The target was a cupin domain protein from Cytophagales.

Target sequence: MIHFRKSITYTLLLGTFISTAAYSQTKRQANMAQVQDTALFPKGDPLPGSYFTGNAFFTPLIAKDKNNDFLMGSVTFEPGARTNWHTHPRGQVLIVTEGAGFYQEKNKDARPIKKGDVVNIPENVEHWHGAAAQTKMVHIAITNYEGETNVVWLKPVSEEDYNAVNKQ

Starting minibinder sequence: MDIEKIDFENMTPEELEKLFEEMLEELKERRKKNGEYPTVEELQALSRVYRKYDGLSGSKKFEKKIFQYLL

Co-folded model of the target and the binder:
């Protein structure tokens, strides 16, 4: 039918033959473009507004099991989005896979982070992380458990504090 | 209960609240009895049920209960 046989986008040429061939090529090219445009992992479901400012999303990759005493997932922060202040009783590792943002420990200057950076977050250190104001950020999080707990959520990062970080 | 395949889209807030508690209790019992952990699909199902509940009820009742499974 029309939506399966349409070959339109590449057609700079004539007529009815081009429509059929262009339909097939357009569909093939759309598939290739979608592969090139897709993130490393799906964006996933929205994260709770009580623990994040702005729009953040999560795709779980490895749930805790007998072999993996951690939760691993991909976290997407839209521009301006960030976590609350929080701690991890057994620490966390971040691996930035796309974009740019910030990581900040309490009473320290924020550290810019970008694609390719790895952040090793010590246990019980109060911190936050998120996207820059104009750029999304995606990172893998590997979060270790202490029993059934892997995080202690604290207060939001205020707009004032966030804006100060982004002016650095 | 097949947690990952439950159809909850037409449930009322009261039904969703009961469902969420039943899902949590089942996962807790499987953990205690067999040492089983939630699968990725089960974690996603929990998140989607709680989010629908919050959207309909305006409550944040379950956010603290699920944070240990999400991040």
């Amino acid at each position: 039918m029309i939506h399966f046989r349409k070959s339109i986008t590449y057609t700079l040429l004539l007529g009815t033959f081009i429509s059929t061939a262009a339909y097939s090529q357009t569909k093939r090219q759309a598939n290739m473009a979608q592969v090139q445009d897709t993130a490393l992992f799906p964006k996933g479901d929205p994260l709770p507004g009580s623990y994040f400012t702005g729009n953040a999303f999560f795709t779980p990759l490895i749930a805790k099991d007998k072999n993996n005493d951690f939760l691993m997932g991909s976290v997407t922060f839209e521009p301006g989005a960030r976590t609350n202040w929080h701690t991890h009783p057994r620490g966390q590792v971040l691996i930035v896979t796309e974009g740019a943002g910030f990581y900040q420990e309490k009473n320290k200057d924020a550290r810019p982070i970008k694609k390719g950076d790895v952040v090793n977050i010590p246990e019980n250190v109060e911190h936050w992380h998120g996207a820059a104001a104009q750029t999304k950020m995606v990172h893998i999080a590997i979060t270790n458990y202490e029993g059934e707990t892997n995080v202690v959520w604290l207060k939001p990062v205020s707009e004032e504090d966030y804006n100060a970080v982004n002016k650095q | 209960m097949d947690i990952e395949k439950i159809d909850f889209e037409n449930m009322t807030p009261e039904e969703l609240e009961k469902l969420f508690e039943e899902m949590l209790e089942e996962l807790k019992e499987r953990r205690k009895k067999n040492g089983e952990y939630p699968t990725v699909e089960e974690l996603q199902a929990l998140s989607r049920v709680y989010r629908k509940y919050d959207g309909l009820s305006g409550s944040k009742k379950f956010e603290k209960k699920i944070f240990q499974y999400l991040l």

Nothing here was measured: every structure and every effect on binding is a computed prediction.

The first candidate carried Arg48→Asn in the binder's second helix, where arginine lay against the target's Asp45 and formed a salt bridge with it. Predicted affinity went down relative to the starting design, which remained the reference. The candidate could not be placed reliably on the target, perhaps because a short, neutral side chain cannot replace that charge pair.

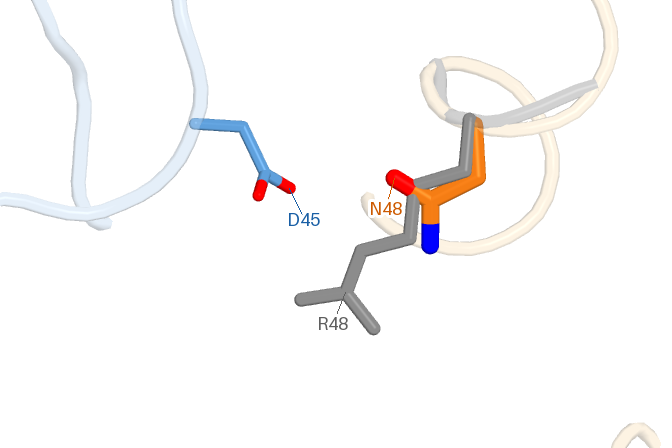
Arg48→Asn overlaid on the reference pose beside target Asp45, with the old side chain gray, the new one orange and the target blue. Dashes in these pictures mark polar contacts in a single prediction; some don't hold up in repeat predictions, and the text doesn't count them.

Next came Tyr37→Asp and Val40→Ile. The loop tyrosine had rested on target Lys64 and Asp65, and the helix 2 valine on target Pro60 and Ala63. This binder was a weaker predicted hit than the reference, and its binding mode was uncertain. Aspartate might repel Asp65, or isoleucine might crowd its site.

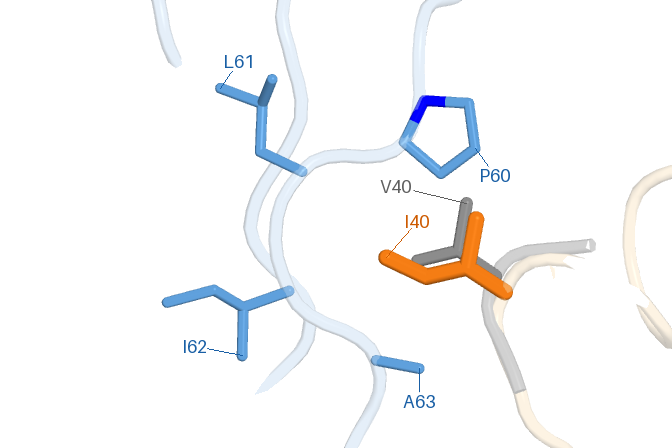
Val40→Ile with target Pro60, Leu61, Ile62 and Ala63.

Lys60→Phe and Tyr69→Ser changed a loop lysine that grazed target Ser50 and a helix 3 tyrosine that grazed target Leu71 and Tyr145. Following these mutations, modelled binding was greatly reduced. No dependable complex emerged, and such light original contacts do not explain so large a loss.

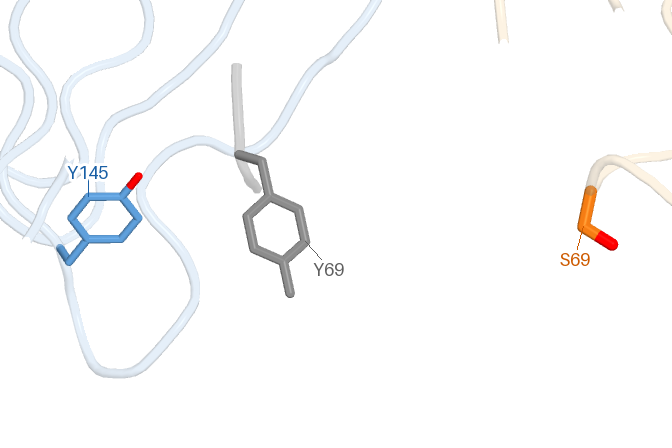
Tyr69→Ser overlaid on the reference pose near target Tyr145.

Arg48→Lys swapped the salt-bridge partner of target Asp45 for another positive residue. Introducing it lowered predicted affinity and left the binder's placement unclear. Since asparagine had also lost ground, arginine's reach and forked, hydrogen-bonding tip probably mattered beyond charge alone.

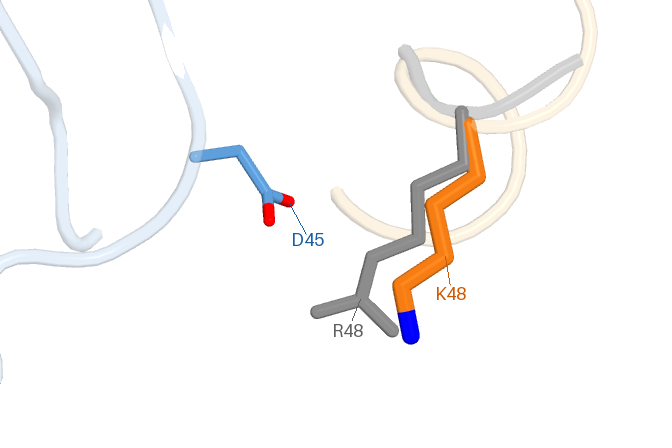
Arg48→Lys overlaid on the reference pose beside target Asp45.

Tyr50→Trp in helix 2 came with Lys60→Tyr in the following loop. The old residues only brushed target Pro48 and Ser50, respectively. The affinity prediction came back down, with no trustworthy bound arrangement. Bulkier rings may have fitted poorly at this edge, though neither mutation was tested alone.

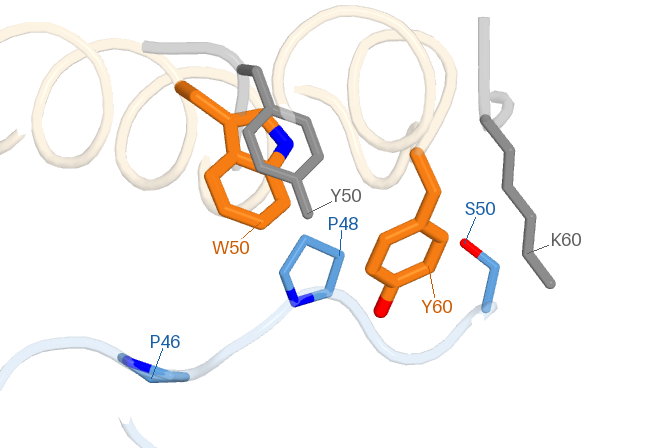
Tyr50→Trp and Lys60→Tyr with target Pro46, Pro48 and Ser50.

Glu63→Ser shortened a helix 3 residue that leaned on target Pro48 and hydrogen-bonded to target Ser50. The resulting binder was predicted to be weaker than the reference. Its position was unresolved, but serine was plausibly too short to make both contacts.

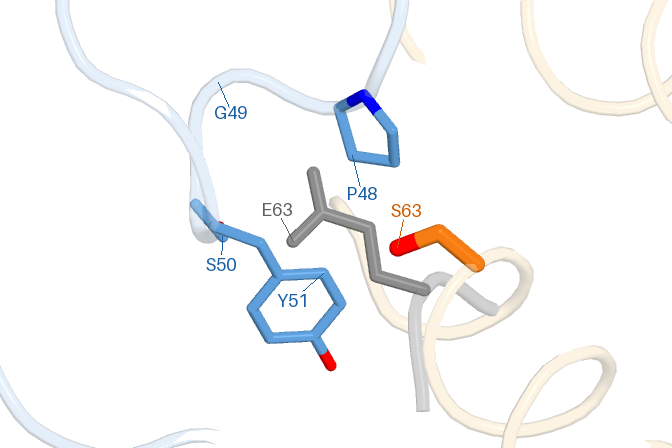
Glu63→Ser overlaid on the reference pose with target Pro48, Gly49, Ser50 and Tyr51.

Leu70→Phe and Leu71→Phe altered the binder's C-terminus. Binder Leu70 had skimmed the target's Phe58 and Leu71, while binder Leu71 sat against target Leu47, Phe52 and Phe58 and made a backbone hydrogen bond to Asn150. After the double mutation, predicted binding was enhanced, and this candidate became the reference.

Phe70 now pressed on Phe58. Phe71 kept the leucine's contacts and added target Val151 and Trp153, although binder Phe67 lost its packing against Trp153. The larger rings probably covered this hydrophobic, aromatic patch more fully, but the credit belongs to the pair.

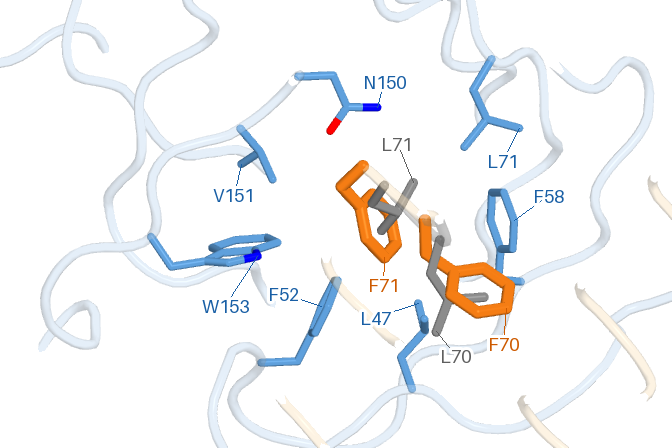
Leu70→Phe and Leu71→Phe with target Leu47, Phe52, Phe58, Leu71, Asn150, Val151 and Trp153.

Ser47→His enlarged a helix 2 residue that scarcely reached target Asp45. Introducing histidine raised computed affinity, and it was carried forward. It lay against Asp45 and hydrogen-bonded to the backbone of target Pro46, apparently spanning a gap that serine had left open.

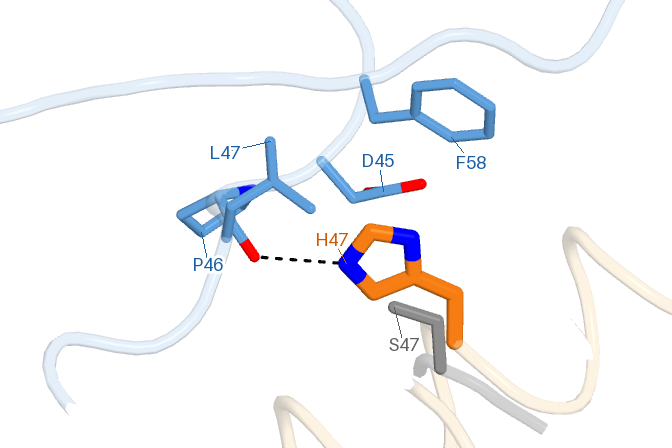
Ser47→His with target Asp45, Pro46, Leu47 and Phe58.

His47→Tyr then replaced that partner of Asp45 and Pro46 with a longer polar ring. Predicted affinity was essentially flat, so histidine stayed. Tyrosine made both of the same contacts, suggesting that either ring could do the job. Elsewhere, binder Tyr37 gained packing on target Asp65 and Lys66, while binder Arg51 lost a salt bridge to Asp45 and Phe71 lost its backbone bond to target Asn150.

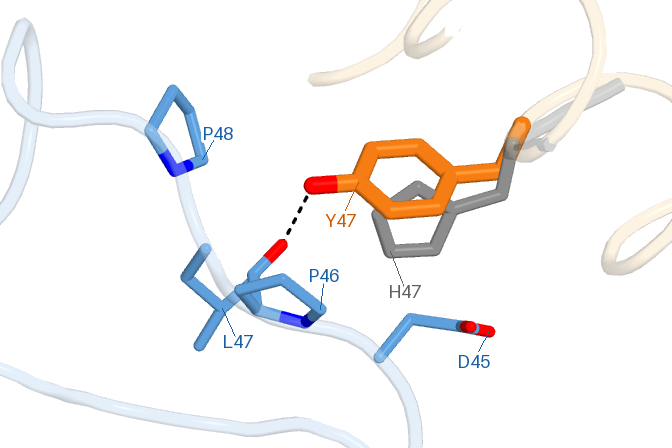
His47→Tyr, with the reference overlaid on the new pose, beside target Asp45, Pro46, Leu47 and Pro48.

Tyr69→Leu removed a helix 3 ring in light contact with target Tyr145, Glu148 and Thr149. The leucine version was a weaker modelled hit than the reference. Leucine only grazed target Leu71 and Tyr145, and the binder shifted. Its Tyr37 and Phe67 gained packing on target Asp65 and Phe52, but its Arg48 and Glu63 lost packing on target Asp45 and Tyr51. Tyrosine may have helped set the binding angle, which would also fit the earlier candidate containing Ser69.

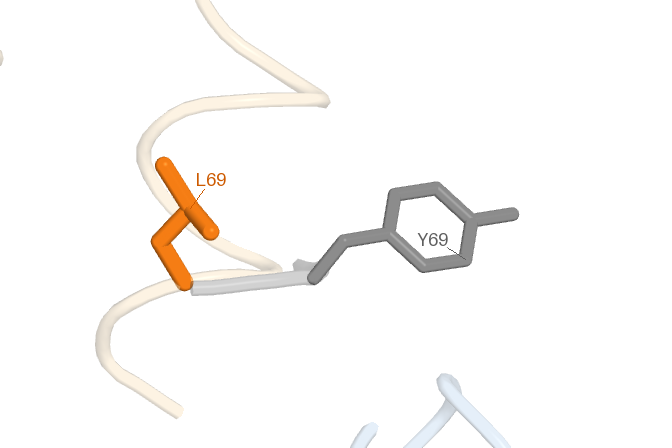
Tyr69→Leu, with the reference overlaid on the new pose.

Leu43→Ser changed a helix 2 residue that just reached target Pro60, Ala63 and Leu71. Following this mutation, predicted binding fell sharply, and no convincing bound structure was found. Those faint contacts hardly account for it; leucine may instead have supported the binder's own hydrophobic packing.

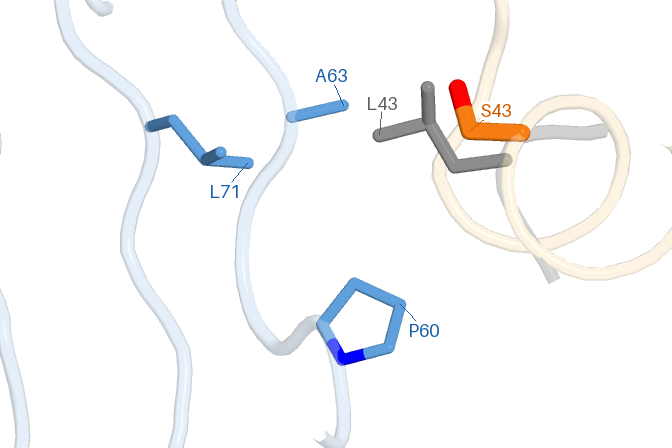
Leu43→Ser overlaid on the reference pose with target Pro60, Ala63 and Leu71.

Arg51→Leu, also in helix 2, replaced a residue that formed a salt bridge with target Asp45 and rested on Pro46. Introducing leucine raised predicted affinity substantially, giving a new reference. The binder shifted, with Leu51 still against Pro46. A compact hydrophobic side chain probably suited the proline ring better, and with binder Arg48 nearby, Asp45 may not have needed a second positive partner.

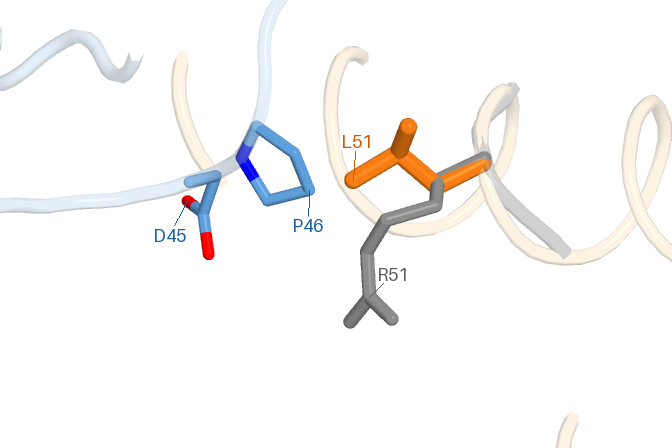
Arg51→Leu, with the reference overlaid on the new pose, beside target Asp45 and Pro46.

Gly35→Tyr added a ring at a binder loop position with no lasting target contact. The computed affinity went down. Tyrosine found no stable partner either, so contacts do not explain the result. The loop may have needed glycine's backbone freedom.

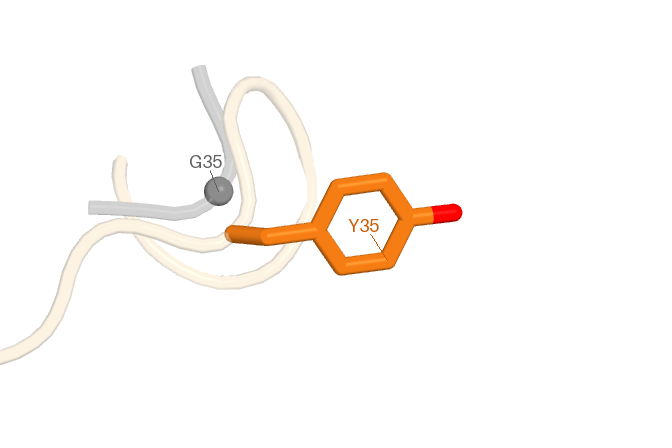
Gly35→Tyr in the binder.

Tyr37→Phe was paired with Gly55→Ala. The loop tyrosine had lain on target Lys64 and Asp65, whereas the helix 2 glycine had no consistent target partner. With both mutations, the binder was a stronger predicted hit and became the reference. Phe37 kept Lys64 and traded Asp65 for target Tyr145 and Glu148, while Ala55 stayed out of the interface. Losing the hydroxyl may have let the ring settle better, and alanine may have steadied the helix; their contributions cannot be separated.

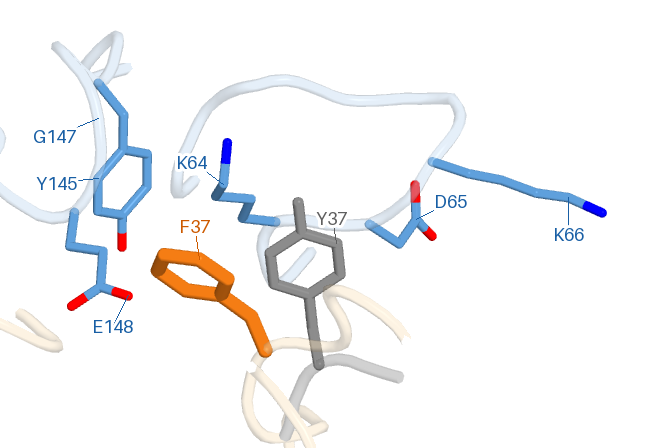
Tyr37→Phe with target Lys64, Asp65, Lys66, Tyr145, Gly147 and Glu148.

Gln44→Ile and Phe67→Tyr came together. In helix 2, glutamine had leaned on target Pro60. In helix 3, phenylalanine had covered target Leu47, Pro48 and Tyr51, with a backbone hydrogen bond to Trp153. After these changes, modelled binding was reduced.

Ile44 retained Pro60, but Tyr67 held only Pro48 and Tyr51. The binder moved, its Tyr69 exchanging contact with target Thr149 for a backbone bond to Tyr145, and its Phe70 and Phe71 gaining target Phe58 and Leu47. Those gains apparently did not offset the losses.

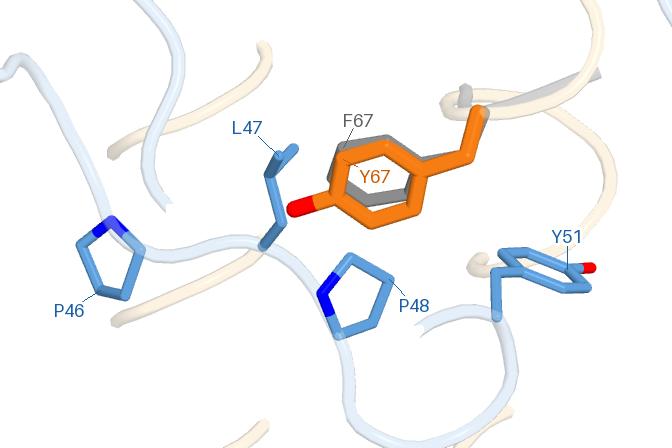
Phe67→Tyr with target Pro46, Leu47, Pro48 and Tyr51.

Another candidate combined Phe67→Tyr, on that same patch, with Lys64→Pro at a binder helix 3 position that brushed target Tyr51. Introducing the pair lowered expected affinity. Pro64 still brushed Tyr51 and Tyr67 kept the ring's packing, but the Trp153 bond disappeared, as did binder Glu63's packing on Tyr51. Proline may have distorted the helix, although both Tyr67 candidates lost the Trp153 bond, casting suspicion on the added hydroxyl too.

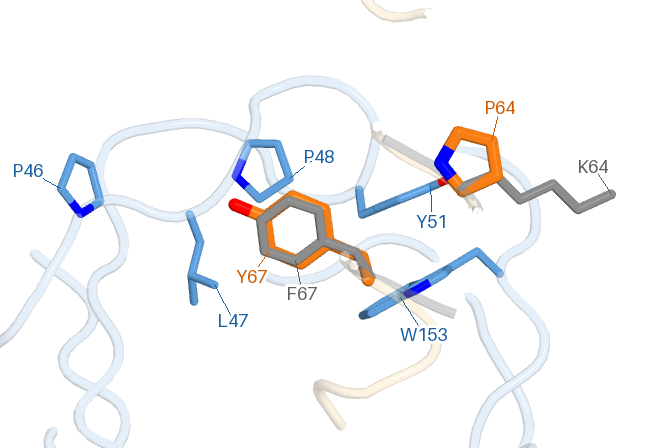
Phe67→Tyr and Lys64→Pro with target Pro46, Leu47, Pro48, Tyr51 and Trp153.

His47→Ile and Phe70→Tyr changed the histidine that engaged target Asp45 and Pro46, and a phenylalanine that by now made a backbone hydrogen bond to target Tyr145. The affinity prediction came back far down. Tyr70 preserved its bond. Ile47 still touched Asp45 but could not hydrogen-bond to Pro46, and binder Leu51 lost contact with Asp45. The missing bond is a plausible cause, though a cost from Tyr70 cannot be excluded.

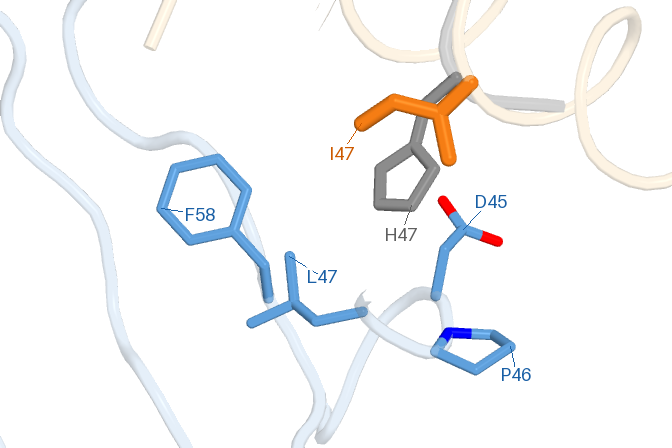
His47→Ile with target Asp45, Pro46, Leu47 and Phe58.

Thr39→Val and Phe70→Arg replaced a loop threonine that skimmed target Ala63 and the phenylalanine bonded to target Tyr145. This binder was predicted to be much weaker than the reference. Val39 had no regular contact, and Arg70 merely grazed Tyr145.

As the binder shifted, its Phe37 moved from Tyr145 to target Asp65 and Lys66, and its Phe67 lost the Trp153 bond. Binder Arg31 lost packing on target Glu148 and approached the like-charged target Lys64. A charge near the aromatic patch may have unsettled the interface, but Arg70 was not tested alone.

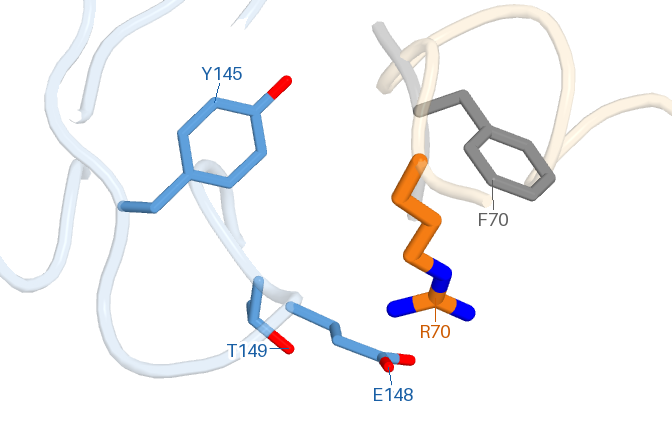
Phe70→Arg with target Tyr145, Glu148 and Thr149.

Pro38→Gly and Gln44→Ser trimmed a loop proline lightly touching target Ala63 and Lys64, and the glutamine resting on target Pro60. Following the two mutations, computed binding was reduced. Gly38 only brushed Ala63, and Ser44 hardly reached target Asp45 and Pro60. Binder Glu36 gained contact with target Asp65 and Phe37 a backbone-to-backbone bond with target Lys64, but Val40 lost Ala63. A looser loop and thinner coverage of Pro60 could both have contributed.

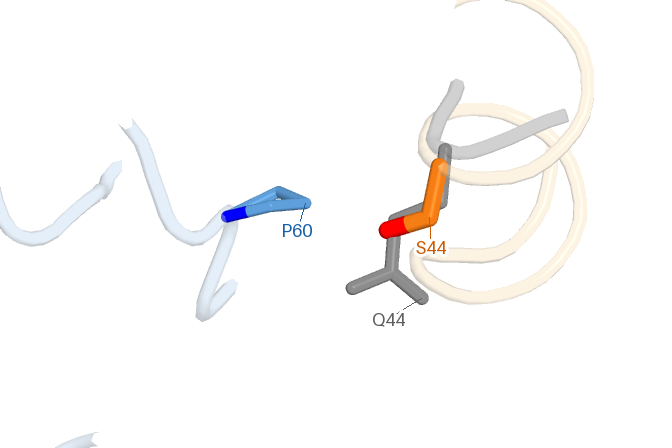
Gln44→Ser with target Pro60.

The best design overall was therefore the reference carrying Tyr37→Phe, Ser47→His, Arg51→Leu, Gly55→Ala, Leu70→Phe and Leu71→Phe. It was predicted to bind far better than the starting design, with a confidently modelled interface.

Final sequence: MDIEKIDFENMTPEELEKLFEEMLEELKERRKKNGEFPTVEELQALHRVYLKYDALSGSKKFEKKIFQYFF

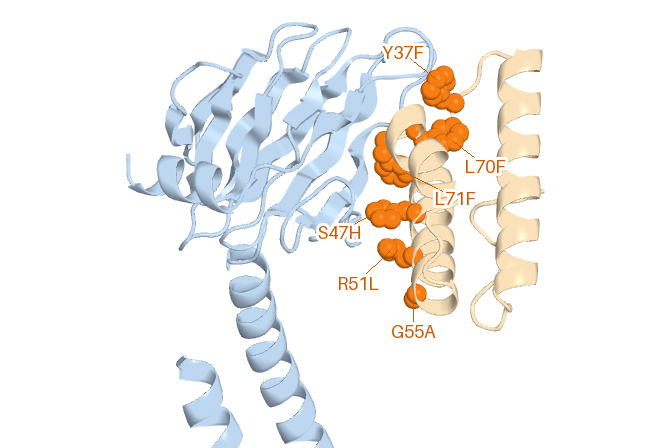
The final complex, with the target pale blue, the binder pale orange and the mutated side chains shown as orange spheres.

For this target, the predictions favored mixed chemistry against its Asp45 and Pro46: a hydrogen-bonding ring at binder position 47 (histidine or tyrosine), arginine at 48 and hydrophobic leucine at 51. Binder Val40 and Gln44 covered the stretch from target Pro60 to Ala63. Binder Phe37 lay against target Lys64, Tyr145 and Glu148, the last of which formed a salt bridge with binder Arg31.

Toward the binder's C-terminus, they favored glutamate at 63 to reach target Ser50, phenylalanine at 67 over target Leu47, Pro48 and Tyr51, tyrosine at 69 beside target Thr149, and phenylalanines at 70 and 71 near target Tyr145 and Phe58. They argued against replacing binder Arg48 even with lysine, shrinking Leu43, Glu63 or Tyr69, or putting a bulky ring at Gly35. Less certainly, because the evidence came from paired mutations, they also disfavored a nonpolar side chain at 47, a hydroxyl on the ring at 67 and a positive charge at 70.